The starting design is an 86-residue minibinder that lays its third and fourth helices against the target, a DUF86 domain-containing protein. Every structure and binding outcome here comes from computation rather than experiment.

Target sequence: MKKPNDVDRLHHILDAIAKLEKYLKDFDFQKFQSDELTIDAVVRNVEIIGEAITCLDRGLKAKYPKIEWQFATAMRNRLIHGYFDVDAKIVWNTTQNDLPRLKAEVKEILEDLS

Starting binder: MLSKREEIEALLRGLVEAAERVAKEKGADVSAVLSAYRSFLSSGDDENAFANALFEFKIFFRRQPDEEAIFYFRETVAQLNRIEAQ

This is the structural model for those sequences.
């Protein structure tokens, strides 16, 4: 209760994804790569997602082996160490191709836990 | 049988072979993938080196879209995750 449990962390992931969906509404890559403020906001939320995944219980993650858990943590580590030099195309592709799948996967975990 | 480390290395070697095959077919550069793989081999059980290697494989296969290679990558990650659970 004083620290996030796995359910709290899963909701933090969903909240961060929802923010990204809102920020990127009506964006394409050309608009994204030229919009420094939006890139910073997206990077921040991708970092939040990666941190939440890192903190999830290993036993929980073991129950869902098809989820690419390492991609989120590797992305976070790169963003922390040099997010100003991060390839905007990689960030964009993460938001368009990886996060929708992660959203569905996290919702499934939450349904299983309830 | 194989140790946990040996199983992980065998699975990553399979990914290297898949990346090299795709690179030949599409004229792609595997140097980042190979560098990350070698860094993992020279490290102990460094979780950051492992995650970085998987990241480089994923980016490589995404840039050279191949349905069979992407499927193989995802199945390999699932196997790696099961080994981690042991």
């Amino acid at each position: 209760m004083k620290k996030p449990n796995d359910v709290d962390r899963l909701h933090h992931i969903l909240d961060a994804i929802a923010k990204l969906e809102k920020y990127l509404k009506d964006f394409d890559f050309q608009k994204f790569q030229s919009d420094e403020l939006t890139i910073d906001a997206v990077v921040r939320n991708v970092e939040i997602i990666g941190e939440a995944i890192t903190c999830l219980d290993r036993g929980l993650k073991a129950k869902y082996p098809k989820i690419e858990w390492q991609f989120a943590t590797a992305m976070r580590n790169r963003l922390i160490h040099g997010y100003f030099d991060v390839d905007a195309k990689i960030v964009w592709n993460t938001t368009q191709n990886d996060l929708p799948r992660l959203k569905a996967e996290v919702k499934e975990i939450l349904e299983d836990l309830s | 049988m194989l140790s946990k480390r040996e199983e992980i290395e065998a699975l990553l070697r399979g990914l290297v072979e898949a990346a090299e095959r795709v690179a030949k077919e599409k004229g792609a550069d595997v140097s980042a993938v190979l560098s990350a793989y070698r860094s993992f081999l020279s490290s102990g059980d460094d979780e950051n080196a492992f995650a970085n290697a998987l990241f480089e494989f994923k980016i490589f296969f995404r840039r050279q879209p191949d349905e069979e290679a992407i499927f193989y990558f995802r199945e390999t990650v699932a196997q790696l995750n099961r080994i981690e659970a042991q």

On helix 3, binder F55 nestles among target F71, A74, M75 and R78, while binder E56, K58, R62 and R63 form salt bridges nearby. Helix 4 follows the target loop from P65 to E68. Mutation positions below always refer to the binder, and each candidate is built on the best design so far, the baseline.

The first candidate combines A to F at position 51, N to E at 52 and N to F at 81, and is predicted to bind far less readily. In the baseline, A51 rests on target A74, N52 hydrogen-bonds to target R78, and N81 to target Q70 and the loop backbone. No reliable pose emerges afterward. Phenylalanine cannot replace those side-chain hydrogen bonds at 81, and may be too large at 51.

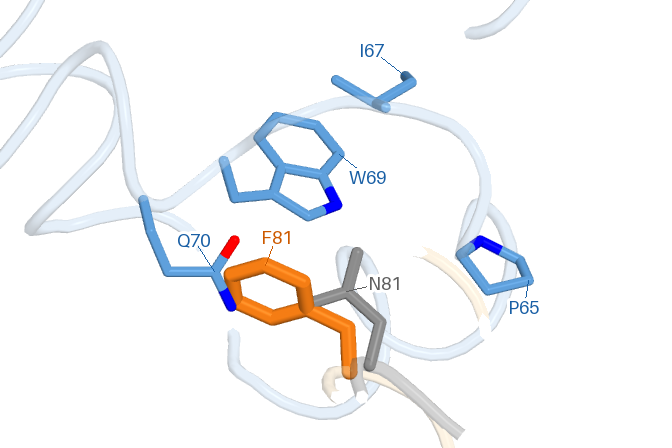
N to F at 81 on the earlier pose, with the old side chain gray, the new one orange, and target P65, I67, W69 and Q70 blue. Throughout, dashed lines are the polar contacts of just the one model drawn; the text follows the consensus of the predictions, so the two can differ.

With E to Q at position 20, A to K at 32 and A to T at 78, the baseline is expected to be outperformed, so all three carry forward. Positions 20 and 32 have no stable target contact before or after, and T78 lies against target P65 and K66 as alanine did. The contacts leave this gain unexplained.

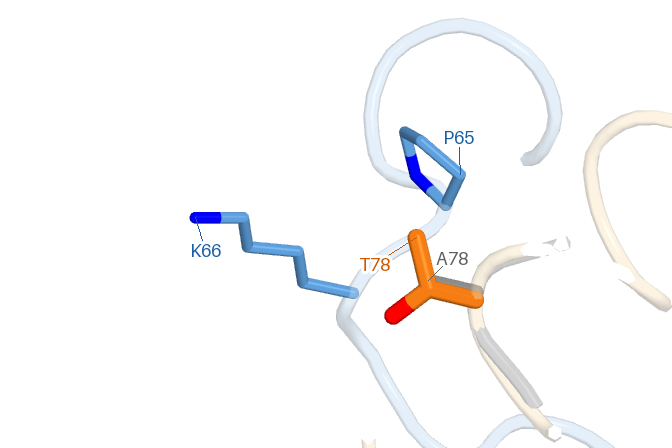
A to T at 78, beside target P65 and K66.

For predicted binding, E to R at position 47, F to Y at 73 and R to K at 74 are together very detrimental. Position 47 loses a salt bridge to target R58, a plausible cost of reversing its charge. Position 73 still just grazes target E68, while K74 loses arginine's proximity to target R101 and finds no lasting partner.

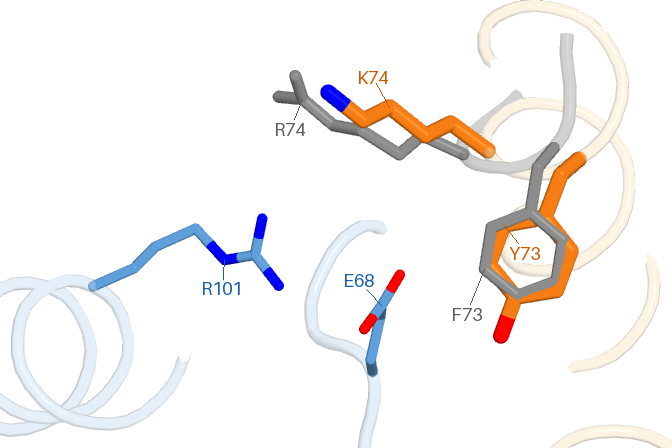
R to K at 74 and F to Y at 73, with target E68 and R101.

Changing F to M at position 50, L to A at 54 and K to Q at 58 makes the modelled binder much less sticky. Baseline F50 and L54 cover target Q70, and K58 lies on target F71 while bridging target E68 and D98. The candidate has no dependable placement, perhaps because it sheds both nonpolar bulk and the bridging charge.

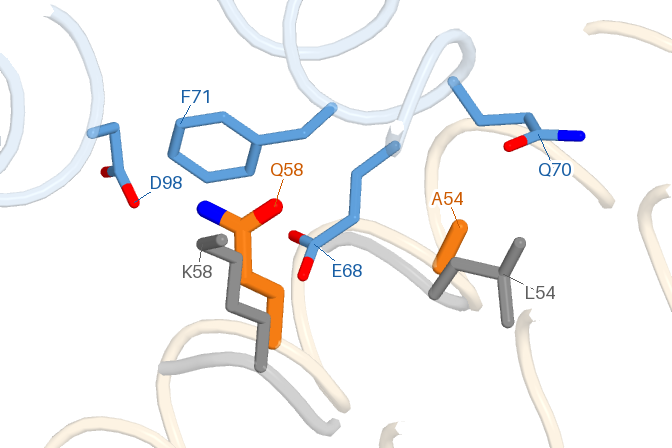
K to Q at 58 and L to A at 54 on the earlier pose, with target E68, Q70, F71 and D98.

Given N to R at position 52, F to W at 55 and T to N at 78, the binder is predicted to engage far less readily. Its pose becomes uncertain. Arginine would put a positive charge where N52 hydrogen-bonds to target R78, and tryptophan may crowd the F55 site. Binder T78's packing on the target loop could suffer too.

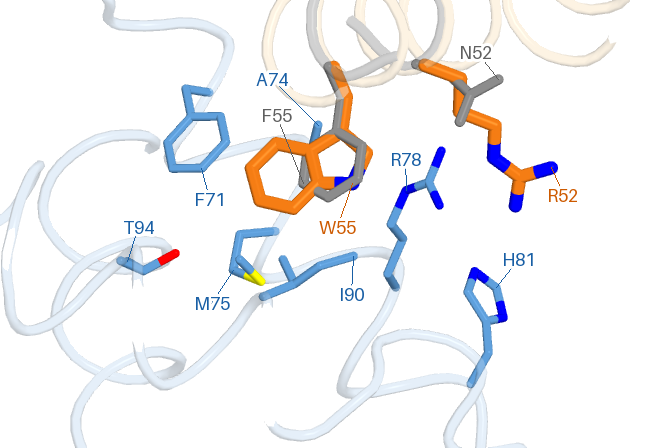
F to W at 55 and N to R at 52 on the earlier pose, with target F71, A74, M75 and R78.

If F to S at position 50, A to Y at 51, N to Q at 52 and R to T at 74 go in, the baseline remains by far the better predicted binder. No convincing complex forms. Serine probably cannot cover target Q70 as F50 does, and tyrosine may not fit where A51 meets target A74. The changes beside target R78 and R101 could also contribute.

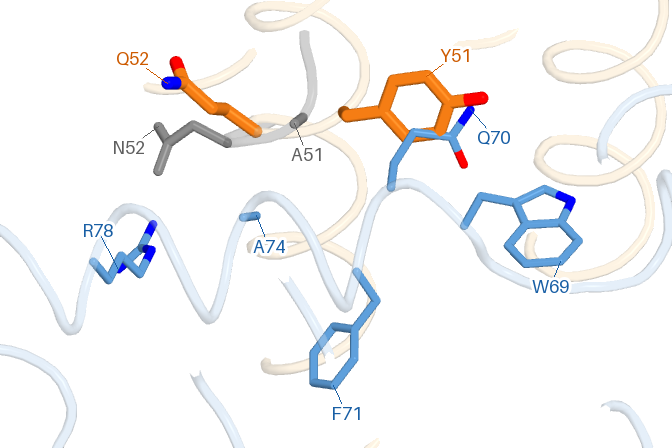
A to Y at 51 and N to Q at 52 on the earlier pose, with target Q70, F71, A74 and R78.

As far as computed binding goes, F to E at position 55, F to H at 73 and T to E at 78 are a strongly harmful set. Baseline F73 only brushes target E68 and T78 leans on the loop, but F55 occupies a largely nonpolar patch. Burying a carboxylate there is a likely reason the candidate finds no clear pose.

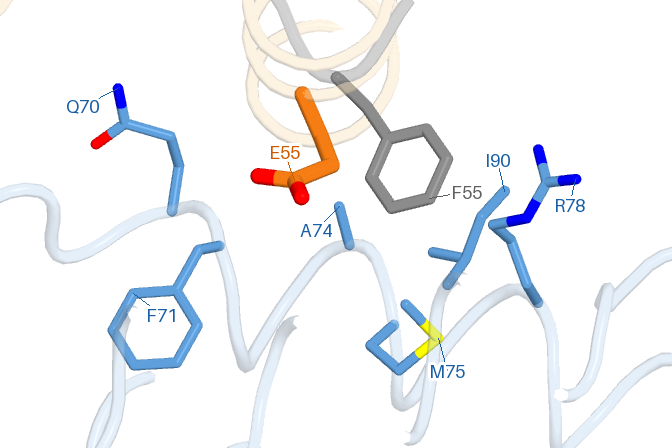
F to E at 55, with target F71, A74, M75 and R78.

Introducing N to D at position 48, E to D at 56, P to Q at 65 and E to A at 68 makes the binder stickier in the model, and this becomes the baseline. D48 keeps the hydrogen bond to target N77, and D56 the salt bridge to target R78. The binder's own positions 65 and 68 make no steady contact either way. Extra negative charge around target R78 may help, although binder K32 now sits near that arginine too.

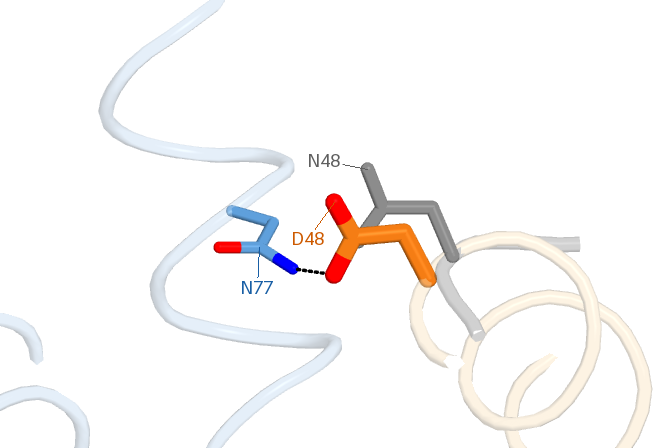
N to D at 48, with target N77.

Carrying K to R at position 58, I to T at 59 and A to K at 85, the binder is expected to bind much less readily. R58 still bridges target E68 and D98 but leaves target F71, T59 lets go of target I90, and K85 stays on target A62. Binder F55 and F73 gain packing on target I90 and E68 respectively, apparently too little to compensate.

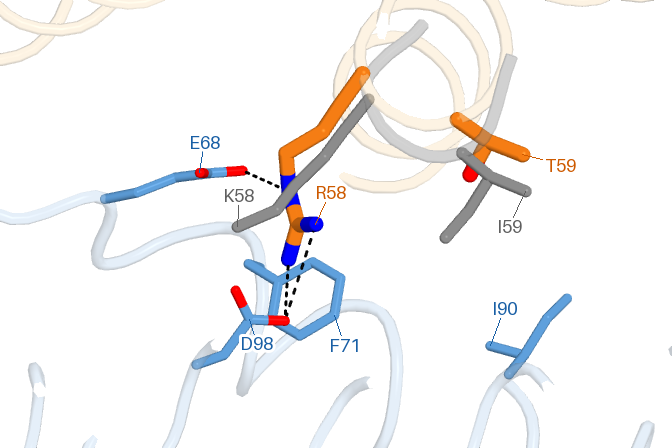
K to R at 58 and I to T at 59, with target E68, F71, I90 and D98.

Make K to Y at position 32, E to A at 47 and A to E at 85, and the baseline stays far ahead in predicted binding. Y32 removes a like charge near target R78, and E85 still touches target A62, but A47 gives up the bridge to target R58. Helix 3's contacts also shift: binder N52 replaces D48 at target N77, and F55 comes off target F71. Either the lost bridge or that shift could be responsible.

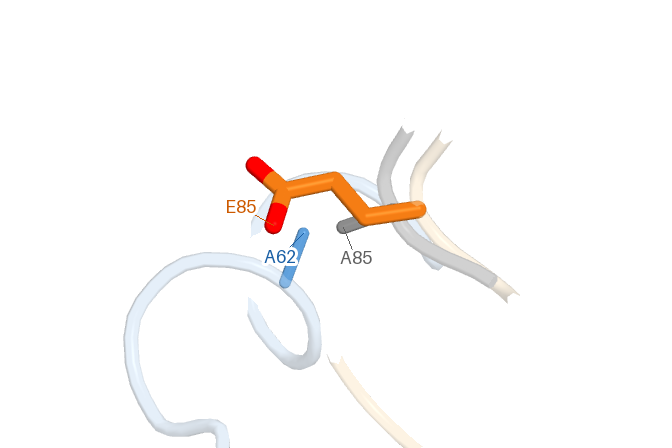
A to E at 85, with target A62.

For modelled binding, L to M at position 12, R to E at 13 and N to D at 52 are beneficial, and they join the baseline. Positions 12 and 13 remain without stable target contacts. D52 retains the backbone hydrogen bond with target R78 and adds a salt bridge to it, a plausible source of the gain, though it is not tested alone.

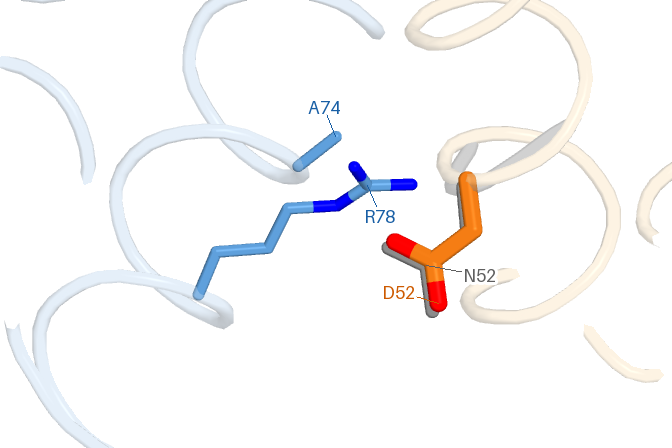
N to D at 52, with target A74 and R78.

Together, E to Y at position 47, F to Q at 55 and R to W at 74 leave the binder far less sticky by prediction. In this baseline E47 hardly reaches target R58, whereas R74 packs against target E68 and R101 and pairs with that glutamate. Losing this pairing and the F55 ring may explain why no trustworthy pose remains.

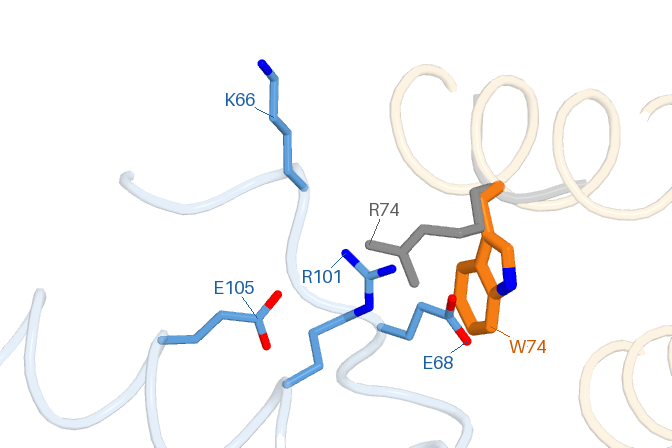
R to W at 74 on the earlier pose, with target K66, E68, R101 and E105.

With K to Q at position 32, D to E at 52, F to V at 55 and V to Y at 77, the binder is predicted to attach much less readily. Its placement is unresolved, despite removing a positive charge near target R78. Valine may underfill the F55 site, glutamate may overshoot D52's bridge to target R78, and tyrosine may crowd target E68, where V77 rests.

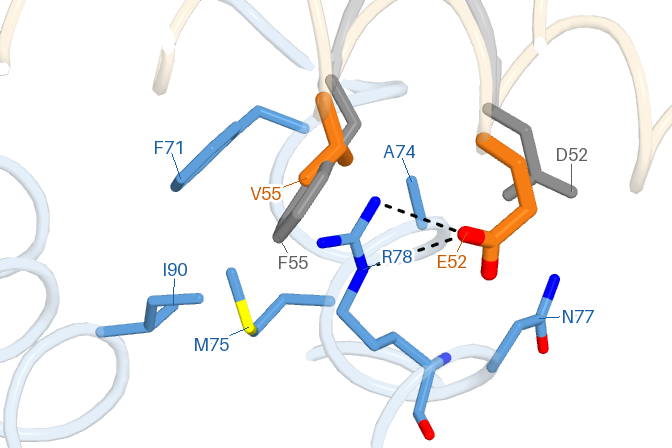
F to V at 55 and D to E at 52, with target F71, A74, M75 and R78.

If the mutations are K to I at position 32, F to L at 55 and K to T at 58, the baseline is expected to be much the better binder. The like charge near target R78 goes, but no firm pose results. Leucine is hydrophobic yet lacks phenylalanine's flat face, and threonine cannot form K58's salt bridges to target E68 and D98. Either could matter.

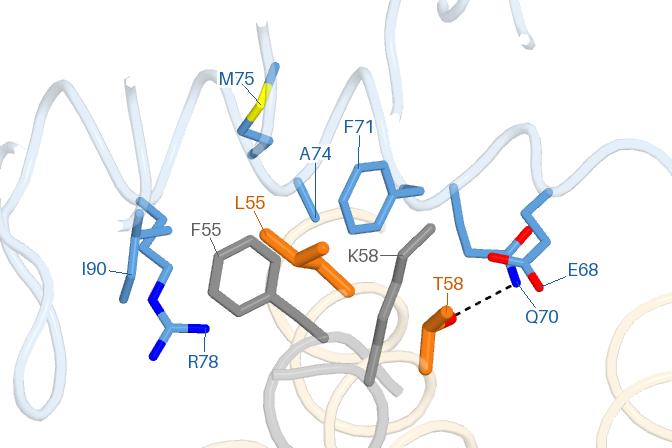
F to L at 55 and K to T at 58, with target E68, F71, A74 and M75.

In terms of computed binding, R to Y at position 74, T to Y at 78, N to H at 81 and R to W at 82 are severely detrimental. The baseline residues line the target loop from P65 to E68, supplying packing, a salt bridge and backbone hydrogen bonds. A row of rings may fit that surface poorly, and the model cannot place the candidate reliably.

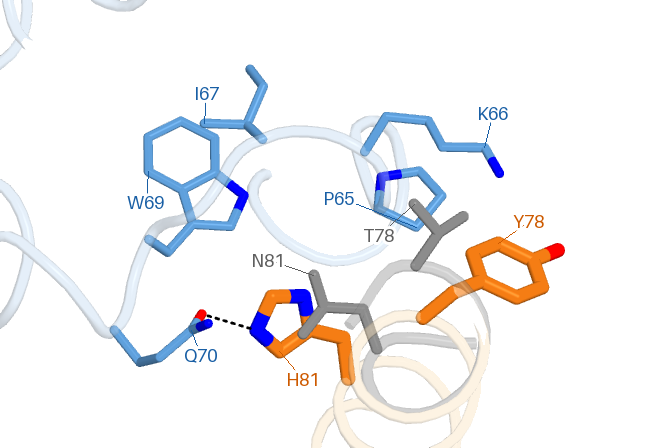
N to H at 81 and T to Y at 78, with target P65, K66, I67 and Q70.

Combining D to F at position 48, L to Y at 54, R to Q at 62 and R to N at 63 renders the modelled binder far less sticky. Y54 keeps leucine's contact with target Q70, reaches target F71 and hydrogen-bonds to target E68. However, F48 loses target N77, Q62 and N63 forfeit the bridges to target D98 and D87, and binder D52's bridge to target R78 disappears. Those losses seem to outweigh the added packing.

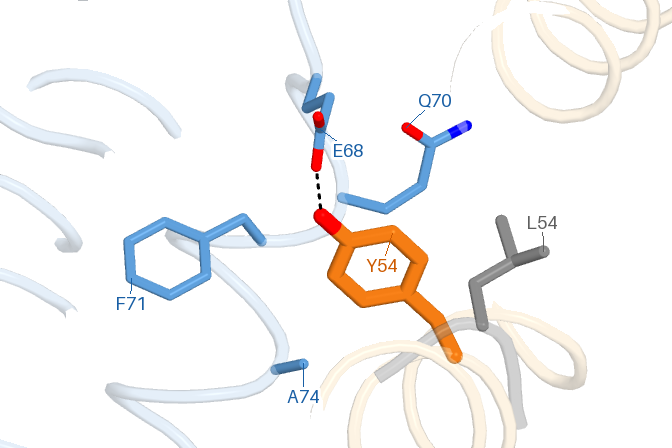
L to Y at 54, with target E68, Q70, F71 and A74.

The best design overall is the eleventh candidate, predicted to bind far better than the start. It carries M12, E13, Q20, K32, D48, D52, D56, Q65, A68 and T78.

Final binder: MLSKREEIEALMEGLVEAAQRVAKEKGADVSKVLSAYRSFLSSGDDEDAFADALFDFKIFFRRQQDEAAIFYFRETVTQLNRIEAQ

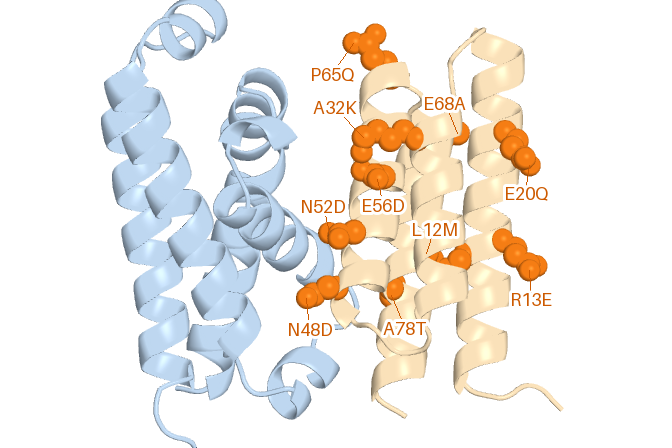
The final complex, with the target pale blue, the binder pale orange and side chains that differ from the start as orange spheres.

Because the mutations come in groups, individual preferences are inferences. The predictions favor phenylalanine at binder position 55 against target F71, A74 and M75, supported by a small A51 and hydrophobic F50, L54 and I59. Around that core they favor aspartates at 48, 52 and 56 facing target N77 and R78, and basic K58, R62, R63 and R74 facing the target's acidic E68, D87 and D98. Along the target loop, they favor compact V77 and T78 and the hydrogen-bonding amide of N81. They argue against replacing F55, even with another hydrophobic residue, against putting rings at 51 or along the loop-facing side of helix 4, and against trading salt bridges for extra packing.